Biochemist: The target is an endonuclease from unclassified Candidatus Omnitrophota, possibly just one domain of it: MASWVVYIIEKRGHYYAGMTTDLPHRLRQHQVAVAKYAEAQPSRHAAAQRERQIKGWSRAKKERLWTAGGR

The starting nanobody, numbered sequentially along its chain, is: DVQLQASGGGSVQAGGSLRLSCVASQNIFIFGSYGWYRQVPGSQRERVALIANDYTFYAGSVEGRFTISRDNAKNSIYLQMNNLKPEDSAVYYCRANNSGAYWGQGTQVTVSS

Here is the predicted structure of the unmutated complex.
């Protein structure tokens, strides 16, 4: 099975969500050293749904994924 | 409801090693995002390590010294902490982001010079 992840990067103070099966390669394409966040998903479909969900969130709600703020 | 139980803290001298464990009450470490955070009094918890699938992420202050790992057969994640420094002293928490965010109770790490 493909190993899908949904990730968040920061560029110029803005967060961008994406999905990939090869995060190191994808980060090189974005010219960023590390992602702010990543989570594994069971399928391409699940990853796509999660990516769409995250893209709709405010900055603060996205930040809760990797800060202590929680849910 | 998922329960997370962290253990393995203790007191060590600078340069020493500790291994933290976080055991889940259910088999949750297959999908999602899992990590270790630490907190000193008066500060917010900061992320030290994250694992998602086979990808690992580290705070710069611990990179090269700490290693996060996962053992799905034991419903556990671990944090191997080598070359410990006094500034690593904190309460360490495990966190799971799955269908929600879940926290373990803290385990104290104290590093003396």
């Amino acid at each position: 099975m493909a190993s899908w992840v949904v990730y968040i990067i920061e560029k110029r103070g803005h967060y961008y969500a994406g999905m990939t099966t090869d995060l190191p390669h994808r980060l090189r394409q974005h010219q960023v050293a590390v992602a702010k966040y990543a989570e594994a998903q069971p399928s391409r479909h699940a990853a796509a749904q999660r990516e769409r969900q995250i893209k709709g969130w405010s900055r603060a709600k996205k930040e809760r994924l990797w800060t202590a703020g929680g849910r | 409801d998922v329960q997370l139980q962290a253990s393995g803290g203790g007191s060590v001298q600078a340069g020493g090693s500790l291994r933290l464990s976080c055991v889940a009450s259910q088999n949750i470490f297959i999908f999602g995002s899992y990590g270790w955070y630490r907190q000193v009094p008066g500060s917010q918890r900061e992320r030290v390590a994250l694992i998602a699938n086979d990808y690992t992420f580290y705070a710069g202050s611990v990179e090269g010294r700490f290693t996060i790992s996962r053992d799905n057969a034991k419903n556990s994640i671990y944090l191997q902490m080598n070359n410990l420094k006094p500034e690593d002293s904190a309460v360490y928490y495990c966190r799971a982001n799955n269908s929600g965010a879940y926290w373990g109770q803290g385990t104290q790490v104290t590093v003396s010079s």

Structural biologist: All the structures and binding effects discussed here are computed, not measured.

Biochemist: What does D54S+F57Q+N98G do to the starting design?

Structural biologist: The predicted effect is positive. In CDR2, F57 lies against target L23, A35 and A38, whereas Q57 contacts V34 and A35 and hydrogen-bonds to the A35 backbone. Nearby, binder Y55 gains target L27 and A38 but loses V5 and a bond to the T21 backbone. Position 54 has no steady contact either way, and G98 in CDR3 only grazes target R50. The glutamine's bond may help, but the three changes come together, so none can take the credit. This mutant becomes the template.

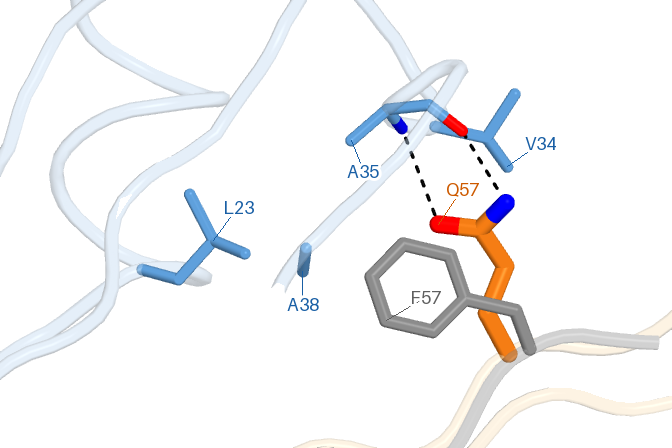
F57Q beside target L23, V34, A35 and A38, with the old side chain gray, the new one orange and target residues blue. These views use one predicted model apiece and draw its polar contacts as dashes; some don't hold up in repeat predictions, and the text doesn't count them.

Biochemist: What about L50Y, also in CDR2?

Structural biologist: It is expected to reduce affinity sharply. L50 only brushes target Y37 and A38. Tyrosine extends that light contact to A35 and K36, and binder Y55 gains a bond to the A35 backbone. These contacts don't explain the loss, though the larger ring may be hard to accommodate. L50 stays.

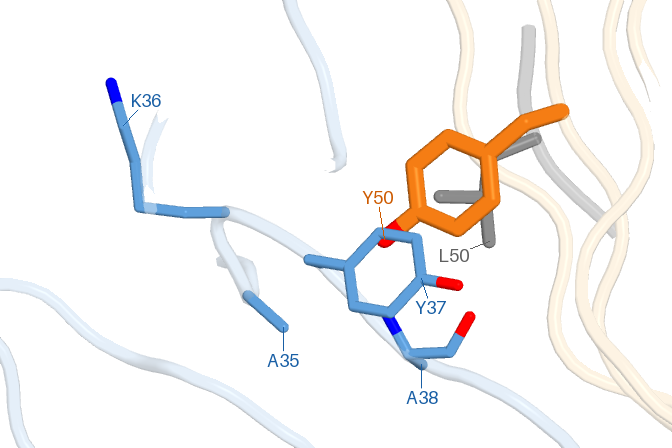
L50Y with target A35, K36, Y37 and A38.

Biochemist: How does Q57F+G98N+A101S compare with the template?

Structural biologist: It is predicted to be damaging. F57 returns to target L23, A35 and A38, giving up the hydrogen bond to A35. Binder Y55 loses target L27 and A38, although it regains V5 and a bond to the L23 backbone. In CDR3, N98 just skims target R50, and S101 has no steady partner. This fits a preference for glutamine at 57 without isolating it.

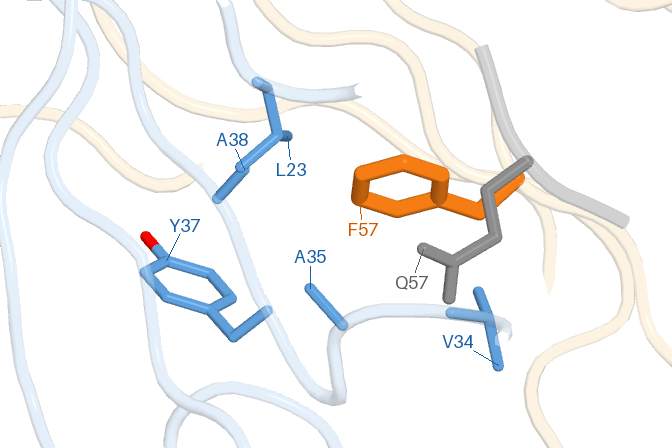
Q57F with target L23, V34, A35, Y37 and A38.

Biochemist: And N97D, in CDR3?

Structural biologist: The predicted effect is strongly negative. N97 rests against target Y37 and hydrogen-bonds to the L65 backbone, while the aspartate mutant has no reliably modelled binding position. Aspartate is nearly the same shape, but it is charged and cannot donate a side-chain hydrogen bond. Placing that charge against an aromatic ring and a backbone carbonyl is probably costly.

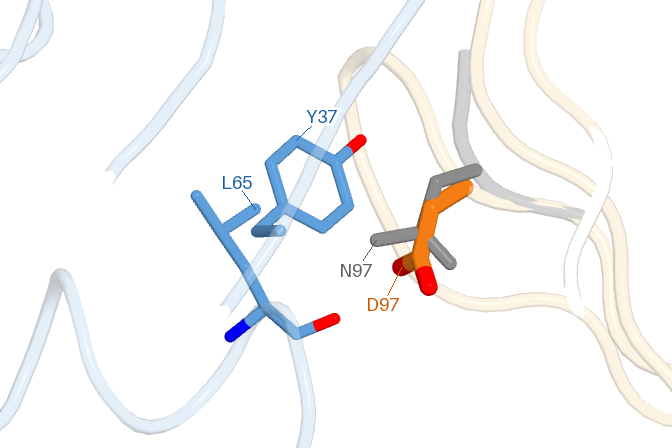
N97D with target Y37 and L65.

Biochemist: What happens with I30T+G32S+N97K?

Structural biologist: That combination is predicted to be very damaging. K97 still meets target Y37, but it loses the L65 bond and brings a positive charge close to target R50. In CDR1, S32 keeps the backbone-to-backbone bond with target A40 and adds contact with E39 and A40, yet neighbouring F31 comes away from target A40, Q41 and P42. Position 30 has no steady contact. Charge repulsion and a disturbed CDR1 are both plausible causes.

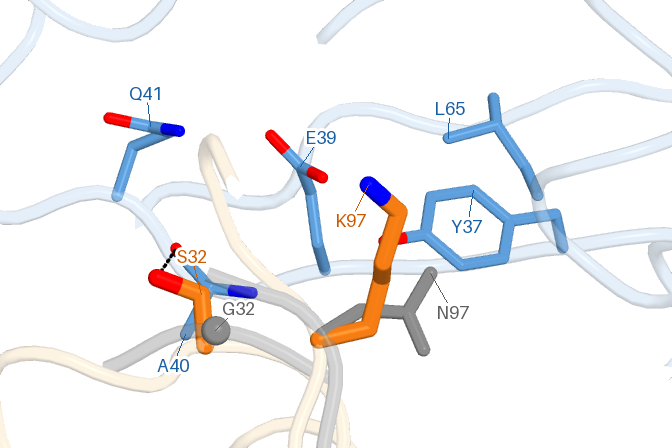
N97K and G32S with target Y37, E39, A40, Q41 and L65.

Biochemist: How does Y55E fare in CDR2?

Structural biologist: Affinity is expected to fall steeply. Y55 covers target L23, P24, L27 and A38, an entirely nonpolar patch. With glutamate, the nanobody can no longer be placed on the target with any certainty. The likely reason is that a broad ring gives way to a charge that these side chains cannot satisfy.

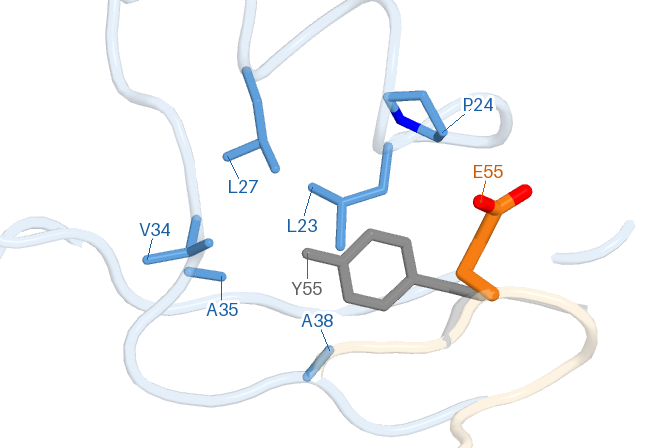
Y55E laid onto the template's pose, with target L23, P24, L27, V34, A35 and A38.

Biochemist: What does N97Y do?

Structural biologist: The predicted effect is negative. Tyrosine contacts target Y37 and L65 but lacks asparagine's bond to the L65 backbone. The nanobody's own Y37, in the framework, also loses its packing against target W66. The ring may be too bulky for this spot, so the template keeps N97.

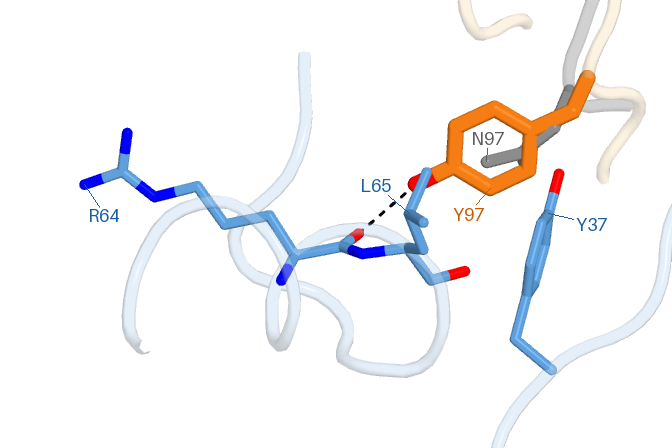
N97Y with target Y37, R64 and L65.

Biochemist: And Y34F+S54D+Q57F?

Structural biologist: This mutant is expected to reduce affinity. Binder positions 34 and 54 have no steady target contact before or after. Q57's hold on target V34 and A35 disappears, and this time F57 finds no lasting partner, though binder N53 gains target A40. Both mutants that restore F57 fall behind the template, which suggests glutamine matters, but each carries other changes.

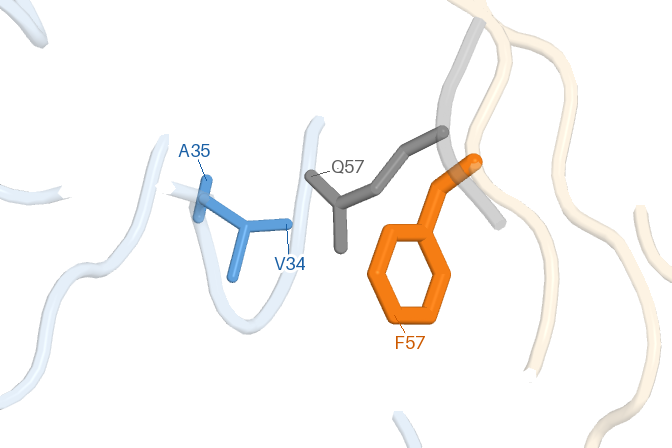
Q57F with target V34 and A35.

Biochemist: What is the prediction for Y55F?

Structural biologist: It is predicted to be advantageous. Phenylalanine covers the same target residues as tyrosine: L23, P24, L27 and A38. The contacts alone therefore don't explain the gain, but removing a hydroxyl may make the ring cheaper to bury on a nonpolar surface. That reading also fits the glutamate result. The template now includes Y55F.

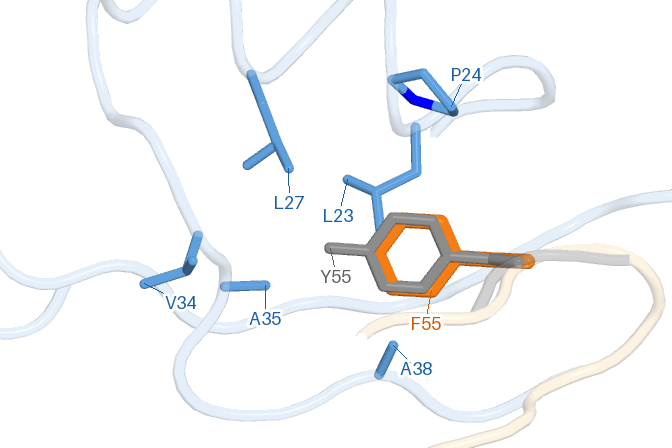
Y55F with target L23, P24, L27, V34, A35 and A38.

Biochemist: How about G32H+A52W+N53L?

Structural biologist: The predicted effect is severely negative. In the template, G32 bonds to target A40 backbone to backbone, A52 in CDR2 sits against A38 and E39, and N53 lightly touches the target's N-terminal residues and A40. The mutant yields no dependable complex. Histidine and tryptophan probably crowd the close approach to this target strand, although the changes cannot be judged separately.

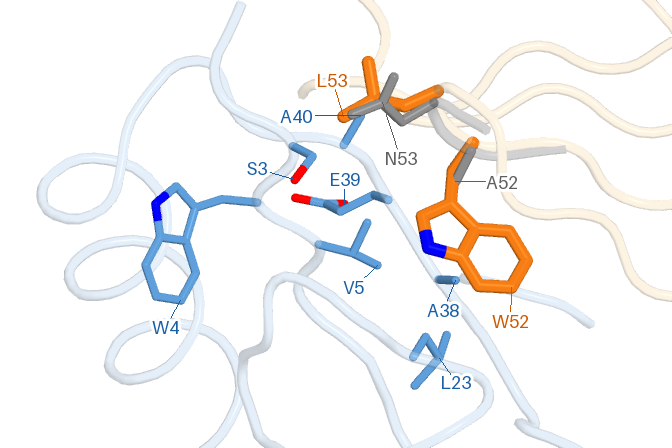
N53L and A52W laid onto the template's pose, with target S3, W4, V5, L23, A38, E39 and A40.

Biochemist: What does F29D do in CDR1?

Structural biologist: It is predicted to be tolerated, with about the same outcome as the template. Neither side chain makes steady contact with the target. Binder F31 loses target A40, Q41 and P42, while binder N97 gains a hydrogen bond to target Y37. These shifts may offset each other, or the F31 contact may contribute little. F29 is retained.

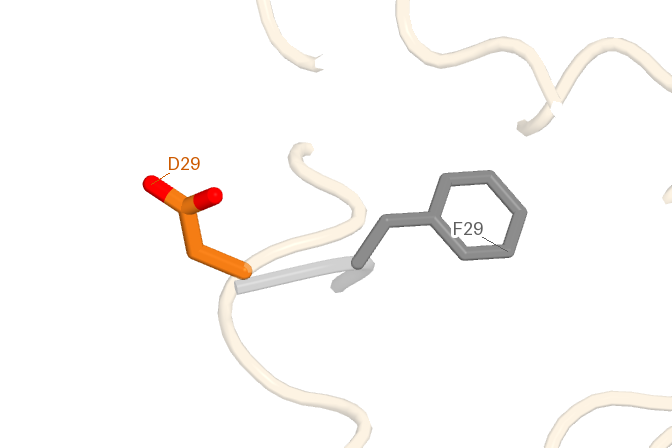
F29D, with no target residue close enough to be drawn.

Biochemist: And N97T?

Structural biologist: The predicted effect is neutral. Threonine lies against target Y37 and L65 without asparagine's bond to L65, and the backbone of binder G98 gains a bond to target R50. Binder Y37 loses its packing on target W66, as it does with N97Y, so neither that loss nor the missing L65 bond is necessarily costly. The pattern at 97 suggests that being compact and uncharged matters most. The template is unchanged.

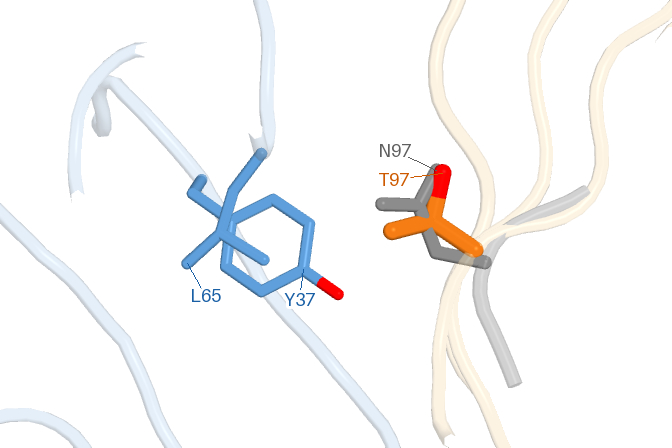
N97T with target Y37 and L65.

Biochemist: What about S33T, in CDR1?

Structural biologist: A large reduction in affinity is expected. S33 contacts target Y37 and E39 and bonds to the A38 backbone. Threonine keeps all of that, adding contact with A38 and a hydrogen bond to target Y37, while binder Y37 loses its packing against target W66. These contacts don't account for so large a drop. The extra methyl group may strain a tight fit.

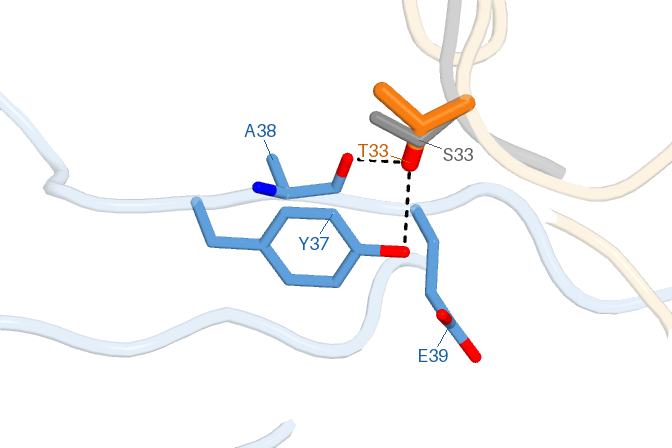
S33T with target Y37, A38 and E39.

Biochemist: How does F31Y come out?

Structural biologist: It is predicted to be tolerated, with no clear gain. Both rings lie on target A40, Q41 and P42, where the strand runs into a loop. The added hydroxyl apparently neither helps nor hinders, so F31 stays.

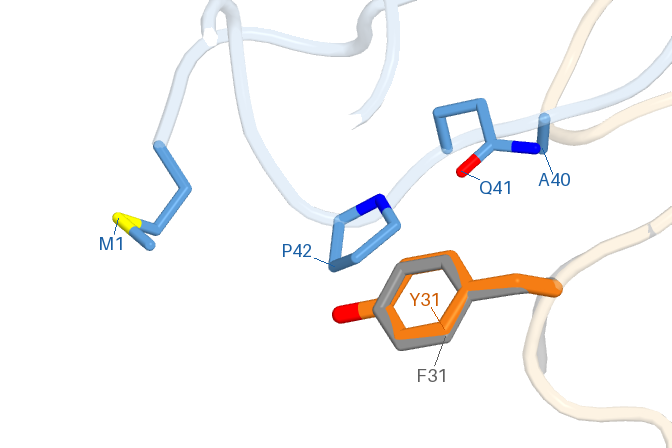
F31Y with target M1, A40, Q41 and P42.

Biochemist: What happens with F31H+S33L+R95K?

Structural biologist: It is predicted to be highly damaging, and no trustworthy binding arrangement emerges. In the template, F31 covers target A40 to P42, S33 bonds to the A38 backbone, and R95 in CDR3 bonds to the backbones of target R64 and T67. Leucine is suspect, since even threonine does badly at 33. Lysine may also fail to bridge the backbone groups that arginine's broad tip reaches, but no change is isolated here.

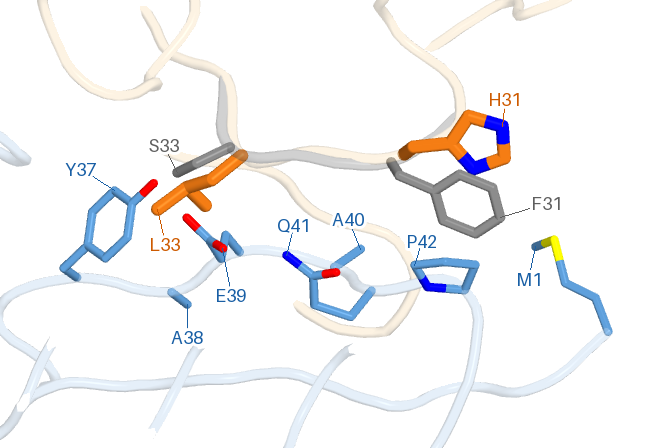
F31H and S33L laid onto the template's pose, with target M1, Y37, A38, E39, A40, Q41 and P42.

Biochemist: And Q57V?

Structural biologist: The predicted effect is strongly negative. Q57 contacts target V34 and A35 and bonds to the A35 backbone, whereas the valine mutant's placement is uncertain. Valine is short, branched and nonpolar, so it probably lacks both the reach and the bonding group needed here. Phenylalanine also lacks that group.

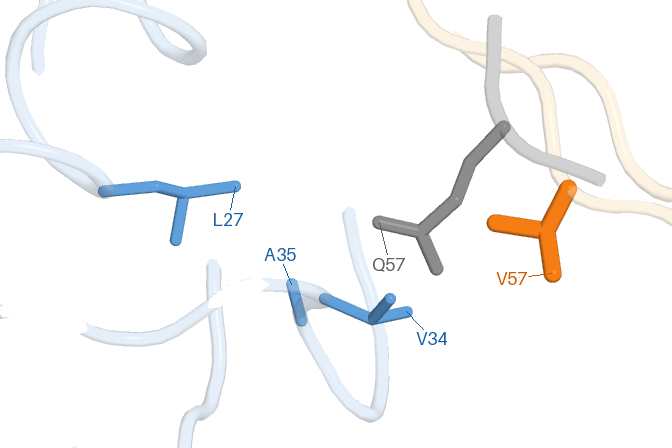
Q57V with target L27, V34 and A35.

Biochemist: Which design is best overall?

Structural biologist: The template with D54S+Y55F+F57Q+N98G, which is expected to enhance affinity greatly over the start and has a confidently modelled interface. Its sequence is: DVQLQASGGGSVQAGGSLRLSCVASQNIFIFGSYGWYRQVPGSQRERVALIANSFTQYAGSVEGRFTISRDNAKNSIYLQMNNLKPEDSAVYYCRANGSGAYWGQGTQVTVSS

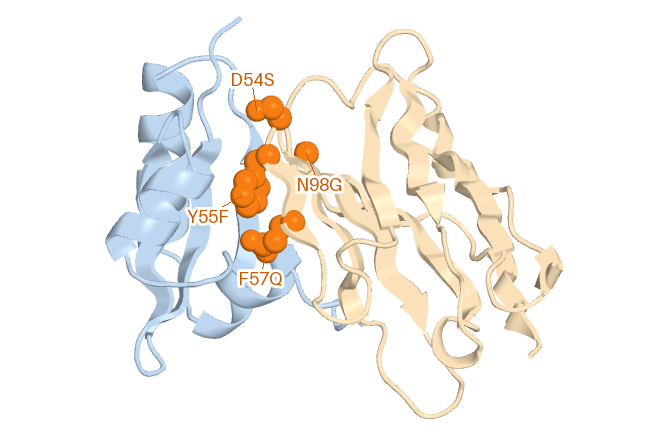
The whole final complex, with the target pale blue, the binder pale orange and side chains that differ from the start as orange spheres.

Biochemist: So what does this target want from a binder?

Structural biologist: The predictions favor a close fit along target Y37 to A40, using small binder residues: G32, S33 and A52. They favor a nonpolar ring at binder 55, preferably phenylalanine, over target L23, P24, L27 and A38, and glutamine at 57 to reach the A35 backbone. Position 97 suits compact, uncharged asparagine or threonine, and 31 accepts phenylalanine or tyrosine.

Binder R95 and framework Y37, R45 and W103 hold target R64 to A68, while binder R47 bonds to the K36 backbone, though none of these is changed on its own. The predictions argue against charge at 55 or 97, valine at 57, tyrosine at 50 or 97, and even one extra methyl group at 33.